# Antibody Fv variants against a Chitinophagaceae sigma-70 factor

The starting design was an antibody Fv that sat across a mostly helical surface of an RNA polymerase sigma-70 factor from Chitinophagaceae. All structures were modeled, and the effects on binding are estimates that have not been tested by experiment.

Target sequence: MKEEGIISEDAYAVRLQQGDELAFRYVMDRYFAIITSFTKRILSDKAAAEDIAEEAFIKLWQHHVNVSTFQSIKAFLYITAKNGCLNQLRQEKNLERRHQDYTTRMDQEMNFIENEIIRAEVKAEIYKAVSLLPEKMQQVFRLGFIEGLPNREIARLLGISVNTIKAQKSRAMELVKEKLQGKDIYPLAIILLSLLNK

Starting design: VH: EVQLVQSGAEVKKPGESLKISCKGSGYKFTYYAYGWVRQMPGKGLEWMGYINLVASVIRYSEKFKVQVTISADKSISTAYLQWSSLKASDTAMYYCARKPVFRPEPLAYDVWGQGTLVTVSS VL: DIVMTQTPLSLSVTPGQPASISCRSSQSLVFKEGKSLLHWYLQKPGQSPQLLIYEASNRFSGVPDRFSGSGSGTDFTLKISRVEAEDVGVYYCMQDIQFPYTFGQGTKVEIK

In silico complex, binder last:
């Protein structure tokens, strides 16, 4: 509870999910220049870059029910802007020979976004999906993917065969991906899940 | 040209239904919110509610929540205010107004319709 | 509900003289540092309202520079440096920080 009467960023994220116009004003004031800078670093057409940034915020508000934390809001804005830039570059391909440079720059910006956005909050969405699994499967997922224990140790701790652990890890991963499918953070979550399943 | 054009004046009897309209032109209709404001004869302005077409959210002032319905038809760029059963006390001028939701536009009711006079008498 | 109180409710001004209208809110209208969600409208006789000032001090496009707004928090002022005949009408303040949005009672400005 805040004593100052100033609404926290976490409270604004919850209010945005509920369709609160003040929360949207806060998010726009905070991130519009940042997202516009991102699109302008990628695209040579500065007017198109501005339009893509604006469209990302329009889509954020249209999909407000799907975001509940500032990490998911940031992920949504960058993914949406990135996809807009890719679509723009695809349309510009016949007019410019710089498509390879833009693709390389996009990959670099995506790596920066991954380091900033794939933090605890994208992991939190993964953990929420894990919490919907059967209890034994949750344990196998956490021990195997989160804590990194070898399958034989998990088998010893849980009193089941290594082959059962392998089957449950595979099934758990499949179910987690299904629960995350359709969410705006899905591409980033798949990247993170791939890193866990090394 | 950016404008809101409202439906014409109405003379009705108590108990009748009514739906008045507010058509936007010269801009992307679905990128804005639309408010309805009542002005009773000789009185000030009262905010009744709005429809935010970007967020797909409708809000009402509690005073009006059960008396009117706010809606829109995106395909013809039109917002609506409607009553299922009019009362004499509904006699007033009704304005619609557009509210931008994105900078650099002013985040305030910047374009107003011309008003629709509704007269309810036996 | 946030109550918006305007003073005076009526103002009679000699042409070319200044006018000042006060608006007080029952609660703070501060959205964030430097921004109060208070707007001013003019309703000329027989016309719909028109936006003059948004967010306390920003002049809307096409509004003459003789109009200025000031204030923050709960106390706001609209000033007209030299009142002209076309400035006649009712002035309203309005807040949009909290549902329901509310207007002041209005200040009728007339020419002597």
């Amino acid at each position: 509870m805040k004593e100052e009467g100033i609404i926290s960023e976490d409270a604004y994220a919850v209010r945005l999910q509920q369709g609160d116009e003040l929360a949207f004003r806060y998010v726009m004031d905070r991130y519009f220049a940042i997202i516009t800078s991102f699109t302008k670093r990628i695209l040579s057409d500065k007017a198109a870059a501005e339009d893509i940034a604006e469209e990302a915020f329009i889509k954020l508000w249209q999909h407000h029910v799907n975001v509940s934390t500032f990490q998911s809001i940031k992920a949504f804005l960058y993914i949406t802007a990135k996809n807009g830039c890719l679509n723009q570059l695809r349309q510009e391909k016949n007019l410019e020979r710089r498509h390879q440079d833009y693709t390389t720059r996009m990959d670099q910006e995506m790596n920066f976004i991954e380091n900033e956005i794939i933090r605890a909050e994208v992991k939190a969405e993964i953990y929420k999906a894990v919490s919907l699994l059967p209890e034994k499967m949750q344990q196998v997922f956490r021990l195997g993917f989160i804590e990194g224990l070898p399958n034989r140790e998990i088998a010893r701790l849980l009193g089941i065969s290594v082959n059962t652990i392998k089957a449950q890890k595979s099934r758990a991963m499949e179910l987690v991906k299904e629960k995350l499918q359709g969410k705006d953070i899905y591409p980033l979550a798949i990247i993170l899940l791939s890193l866990l399943n090394k | 040209e950016v404008q809101l054009v409202q439906s014409g004046a109405e003379v009705k009897k108590p108990g009748e239904s009514l739906k008045i309209s507010c058509k936007g032109s010269g801009y992307k209709f679905t990128y804005y919110a639309y408010g309805w404001v009542r002005q009773m004869p000789g009185k000030g302005l009262e905010w009744m509610g709005y429809i935010n077409l970007v967020a797909s959210v409708i809000r009402y002032s509690e005073k009006f929540k059960v008396q009117v319905t706010i809606s829109a038809d995106k395909s013809i760029s039109t917002a609506y205010l409607q009553w299922s059963s009019l009362k004499a006390s509904d006699t007033a001028m009704y304005y619609c107004a557009r509210k931008p939701v994105f900078r650099p536009e002013p985040l305030a009711y910047d374009v107003w319709g011309q008003g629709t006079l509704v007269t309810v008498s036996s | 509900d946030i109550v918006m109180t305007q003073t005076p409710l009526s103002l009679s001004v000699t042409p070319g003289q200044p006018a000042s209208i006060s608006c007080r809110s029952s609660q703070s209208l501060v959205f964030k540092e430097g921004k109060s969600l208070l707007h001013w409208y003019l309703q000329k006789p027989g016309q719909s309202p028109q936006l003059l000032i948004y967010e306390a001090s920003n002049r809307f496009s096409g509004v003459p520079d003789r109009f200025s707004g000031s204030g923050s928090g709960t106390d706001f002022t609209l000033k007209i440096s030299r009142v002209e005949a076309e400035d006649v009408g009712v002035y309203y303040c309005m807040q949009d920080i909290q549902f329901p949005y509310t207007f002041g009672q209005g200040t009728k400005v007339e020419i002597k």

Binder residues are marked HC (heavy chain) or LC (light chain) and numbered sequentially along each chain.

The light chain's CDR-L1 laid LC F31 against target Y12, L22, R25 and Y26, while LC K32 and K35 formed salt bridges with target D29. Target R25 also paired with LC D96 and touched LC L37 and HC L107. In CDR-H3, HC F102 rested on target F24, M28, F57 and I58. CDR-H2 covered target W61, and CDR-H1 reached target E55 and I58. Each change was made on the best design so far, called the parent.

## LC F31I

With LC F31I, predicted binding was weaker than for the starting design. The CDR-L1 phenylalanine had lain against target Y12, L22, R25 and Y26, and the isoleucine design could not be placed reliably. A shorter, branched side chain probably cannot cover this patch as a flat ring does.

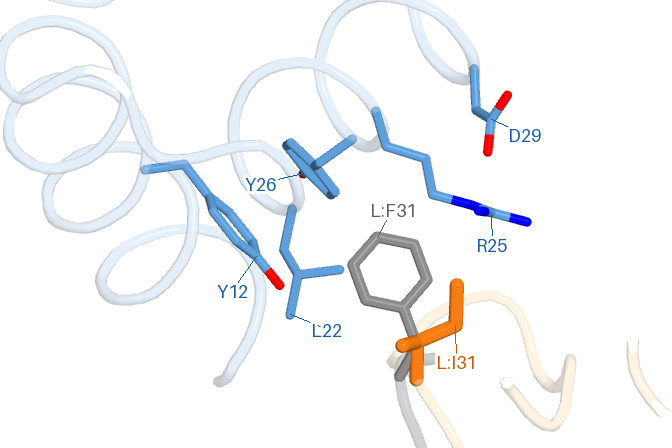
LC F31I is shown with target Y12, L22, R25, Y26 and D29, with the old side chain gray, the new one orange and target residues blue. Dashes in these pictures mark polar contacts in a single prediction; the text follows the consensus of the predictions, so the two can differ.

## LC L37Y

LC L37Y reduced predicted binding. The leucine, also in CDR-L1, had rested against target R25. Modeling gave no dependable pose with tyrosine, so its contacts are unknown, although the ring may have been too bulky for the space beside that arginine.

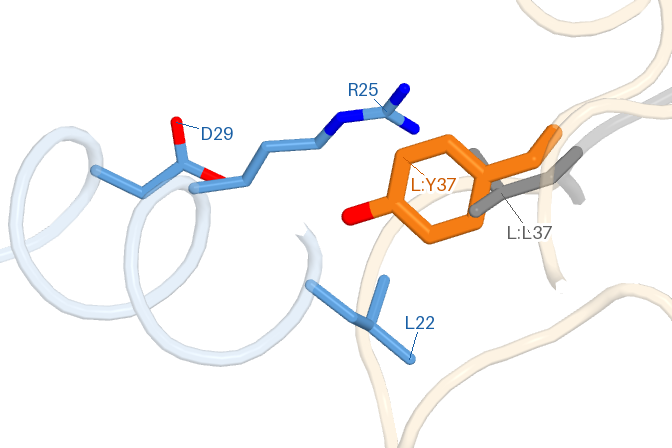
LC L37Y is shown beside target L22, R25 and D29.

## LC F31H

The LC F31H design was predicted to bind much more weakly, and its position on the target was uncertain. Histidine keeps a flat ring but is smaller and more polar than phenylalanine. This suggests that the patch around target Y12, L22 and Y26 needs a hydrophobic partner as well as a flat one.

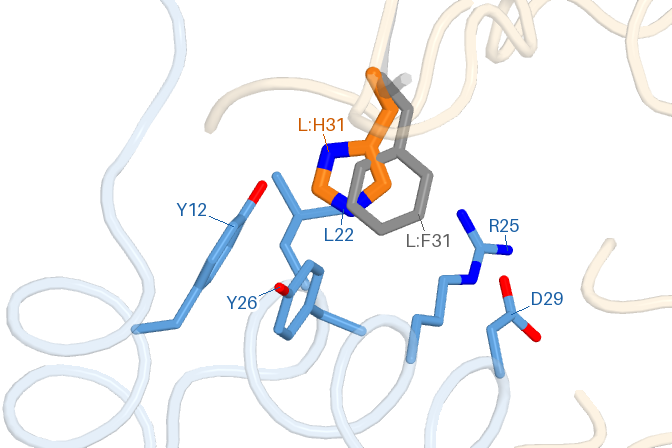
LC F31H is laid onto the parent's pose, among target Y12, L22, R25, Y26 and D29.

## LC L37M

Predicted binding was essentially unchanged by LC L37M, and leucine was kept. Methionine leaned on target L22 instead of R25. Elsewhere, HC R103 lost its salt bridge to target D29 and gained packing on target F32, among other shifts. The flexible side chain seems to have been accommodated, with gains and losses roughly balancing.

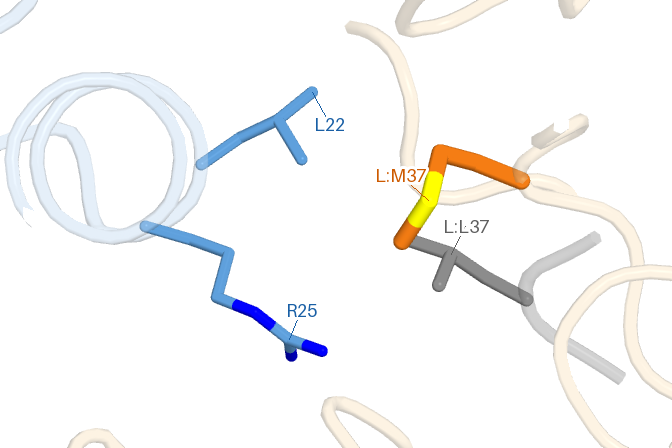
LC L37M appears with target L22 and R25.

## LC F31N

LC F31N made predicted binding much weaker, and no trustworthy pose emerged. Small, polar asparagine offers little to replace the ring's contact with target Y12, L22, R25 and Y26. Both polar replacements fared worse than isoleucine, which points to hydrophobic surface as the main need here.

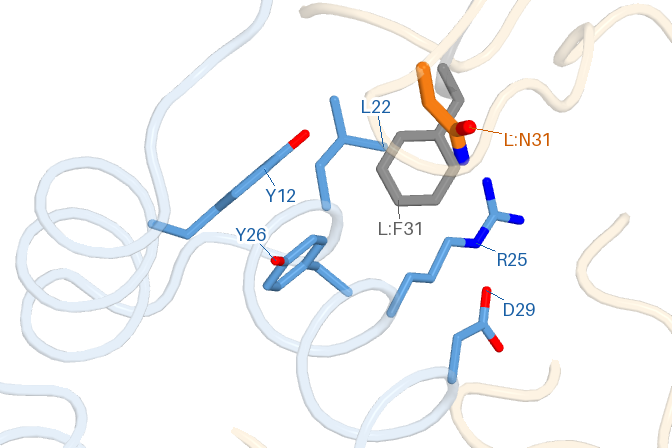
LC F31N is overlaid on the parent's pose, with target Y12, L22, R25, Y26 and D29.

## HC P100Y

The design carrying HC P100Y was predicted to bind more weakly, so the starting design remained the parent. This CDR-H3 proline had only grazed target E21, and the tyrosine design had no reliable pose, so contacts do not explain the loss. Proline restricts the backbone and may have helped hold the loop in shape.

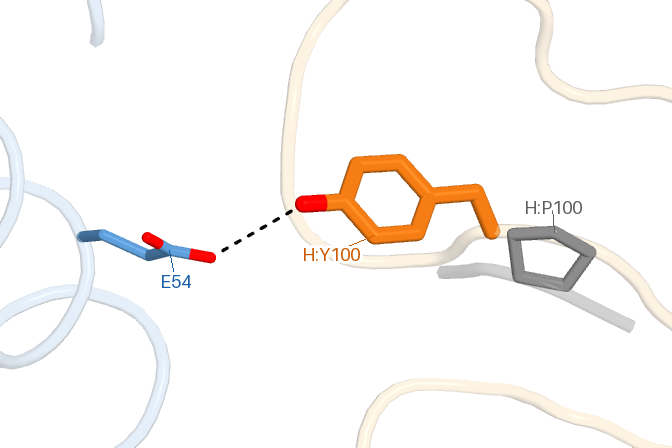
HC P100Y is shown with target E54.

## HC Y31R

HC Y31R improved predicted binding, and this design became the parent. The CDR-H1 tyrosine had hydrogen-bonded to target E55 and packed against I58. Arginine kept that packing and formed salt bridges with target E54 and E55, so a positive charge probably suited this acidic stretch better than a neutral hydroxyl. HC V54 and S56 also gained hydrogen bonds to target Q62, and HC V101 met target F24.

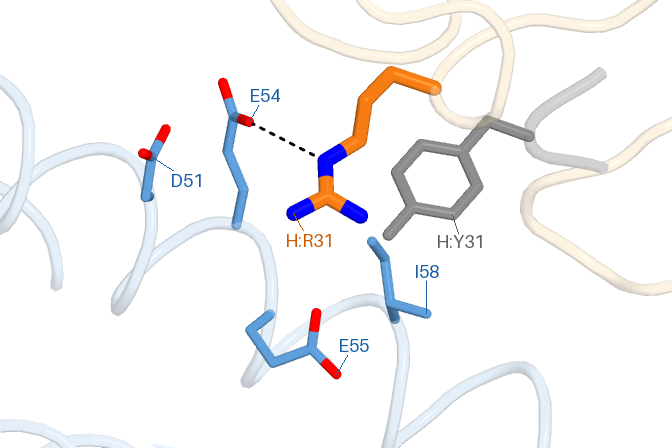
HC Y31R is shown alongside target D51, E54, E55 and I58.

## HC L107Y

After HC L107Y, predicted binding stayed about level with the Y31R parent, and the change was not kept. Tyrosine lay against target R25 as the CDR-H3 leucine had, but the backbone hydrogen bond to that residue disappeared. The bonds to target Q62 went too, perhaps offset by added contact between LC F31 and target Y12.

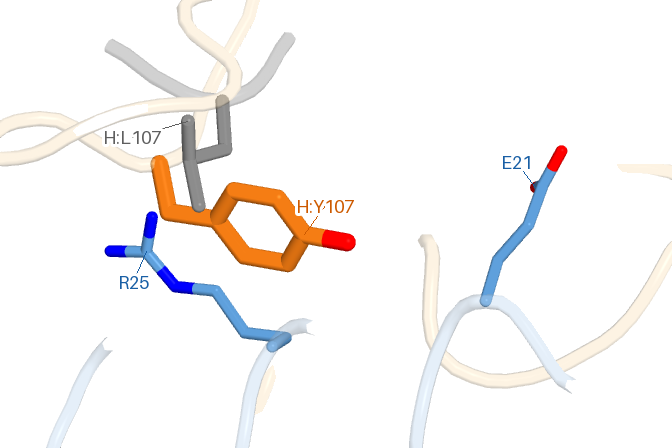
HC L107Y appears with target E21 and R25.

## HC K28R

HC K28R left predicted binding about the same, so lysine stayed. Either residue at this CDR-H1 position formed a salt bridge with target D51, and arginine apparently added little to an existing charge pair. Elsewhere, LC F31 gained contact with target Y12, while HC S56 lost its bond to target Q62.

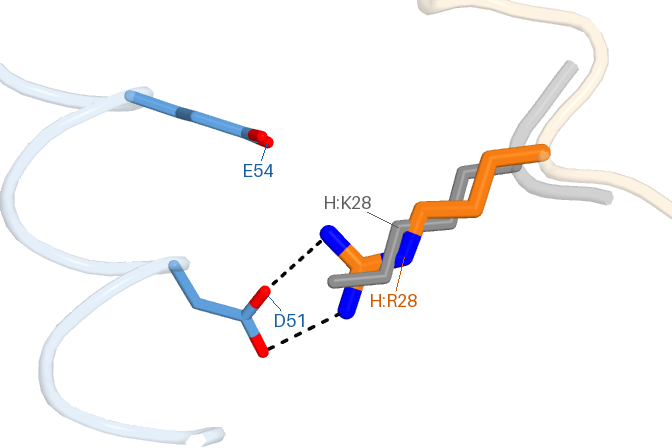
HC K28R is shown beside target D51 and E54.

## HC L107Q

The HC L107Q design was predicted to bind more tightly, making HC Y31R+L107Q the parent. Glutamine preserved leucine's packing and backbone hydrogen bond with target R25 and added a side-chain hydrogen bond to it. An amide can accept a hydrogen bond from arginine, which leucine's side chain cannot, and this may explain the gain. CDR-H2 contacts changed as well, with those to target Q62 lost and new ones made to target E21, F24 and W61.

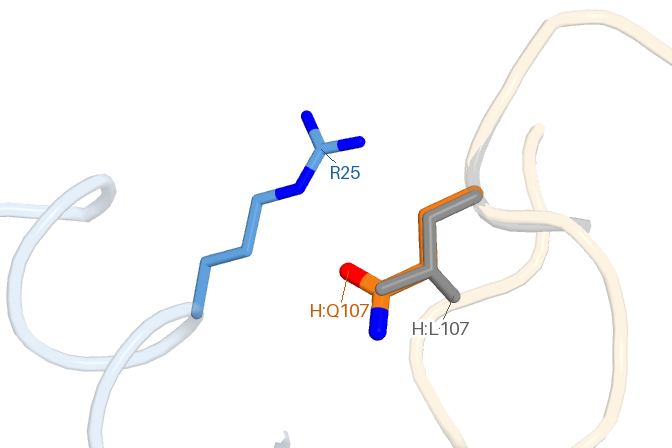
HC L107Q is shown with target R25, with the previous binder laid onto the new pose.

## LC K32L

Predicted binding was reduced by LC K32L, and the parent was retained. The CDR-L1 lysine had both lain against target Y26 and formed a salt bridge with target D29, whereas leucine kept only the Y26 contact. The missing charge pair is the likeliest cause, though contacts with target E21 and L22 were also lost elsewhere.

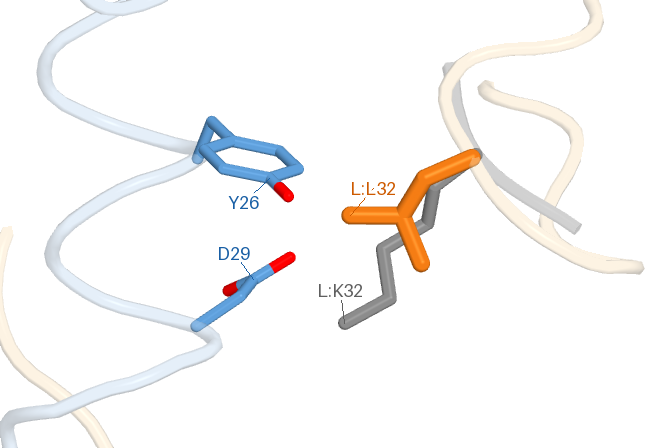
LC K32L is shown next to target Y26 and D29.

## LC S28H

LC S28H made no appreciable difference to predicted binding and was not carried forward. The CDR-L1 serine had hydrogen-bonded to the backbone of target E4, while histidine only brushed target E4 and G5. That bond, near the start of the target chain, probably contributed little.

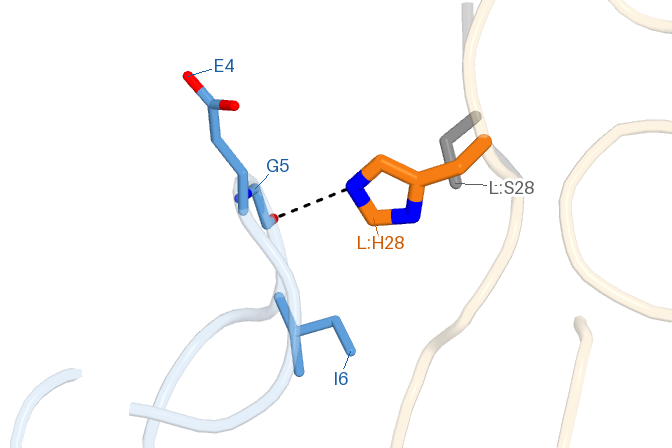
LC S28H appears with target E4, G5 and I6.

## LC L37I

With LC L37I, the design was predicted to bind more weakly than the parent. Isoleucine still touched target R25, but CDR-H2 lost contacts with target E21 and F24. Since methionine had left R25 at no evident cost, that contact alone does not explain the results. Shape may matter more, with leucine and methionine fitting where a ring or a branch next to the backbone did not.

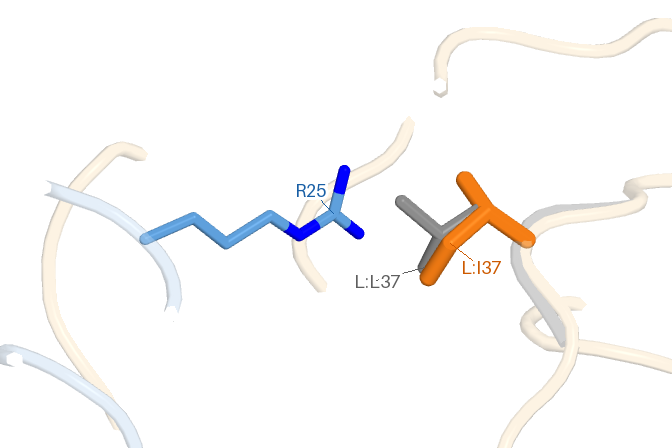
LC L37I is shown with target R25, with the parent laid onto the new pose.

## HC K28R on HC Y31R+L107Q

On this later parent, HC K28R again left predicted binding essentially unchanged and was set aside. The salt bridge to target D51 persisted, and HC V54 lost its contact with target F24. Lysine and arginine appeared interchangeable here in both backgrounds.

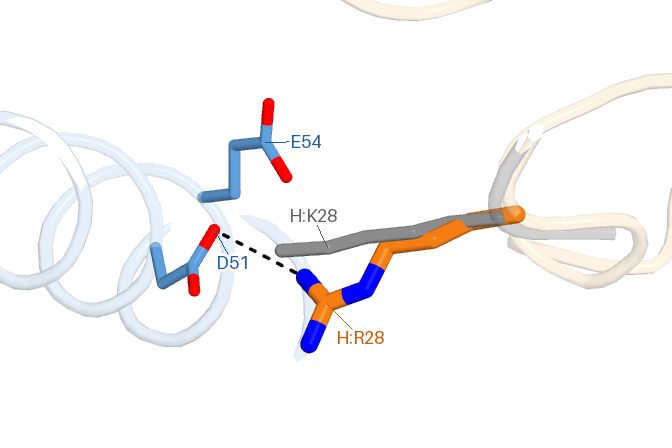
HC K28R is drawn with target D51 and E54.

## HC A55L

Predicted binding was much stronger with HC A55L, and the change was kept. The CDR-H2 alanine had touched target W61 and made a backbone hydrogen bond to it. Leucine retained both interactions and also reached target F24, plausibly burying aromatic surface that a methyl group could not cover. HC V54 gained packing on target I58, and HC R103 bonded to the backbone of target R25, although this brought like charges close. HC R31 lost its contact with target I58, and some contacts with target E21 also went.

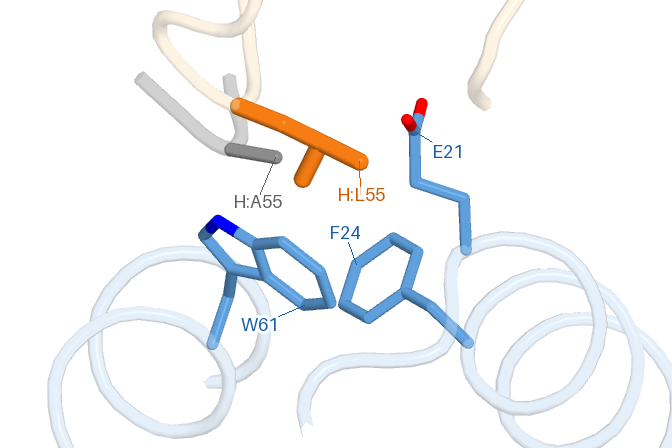
HC A55L is shown among target E21, F24 and W61.

## HC Y31R+A55L+L107Q

The best design overall carried HC Y31R+A55L+L107Q with the original light chain. It was predicted to bind much more tightly than the starting design, and its interface was modeled with confidence.

Final design: VH: EVQLVQSGAEVKKPGESLKISCKGSGYKFTRYAYGWVRQMPGKGLEWMGYINLVLSVIRYSEKFKVQVTISADKSISTAYLQWSSLKASDTAMYYCARKPVFRPEPQAYDVWGQGTLVTVSS VL: DIVMTQTPLSLSVTPGQPASISCRSSQSLVFKEGKSLLHWYLQKPGQSPQLLIYEASNRFSGVPDRFSGSGSGTDFTLKISRVEAEDVGVYYCMQDIQFPYTFGQGTKVEIK

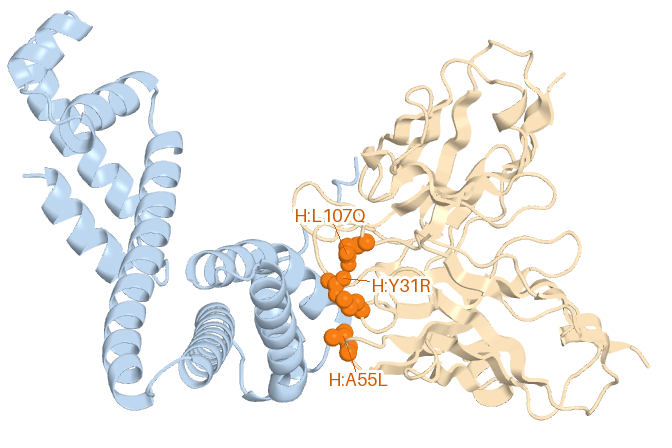
The whole final complex is shown with the target pale blue, the binder pale orange and the side chains of HC Y31R+A55L+L107Q as orange spheres.

## What the target wants from a binder

The predictions favored substantial hydrophobic side chains on the target's aromatic patches: phenylalanine at LC 31 against target Y12, L22 and Y26, and leucine at HC 55 against target F24 and W61. HC F102, which was never varied, covered target M28, F32 and I58 in the final model.

Around these patches, they favored positive charges facing the target's acids. These were arginine at HC 31 for target E54, lysine or arginine at HC 28 for target D51, and lysine at LC 32 for target D29. Beside target R25, which paired with LC D96, glutamine did best at HC 107, although only its backbone hydrogen bond persisted in the final model.

The predictions argued against smaller or polar residues at LC 31, tyrosine or isoleucine at LC 37, trading the charge at LC 32 for leucine, and replacing HC P100 with tyrosine.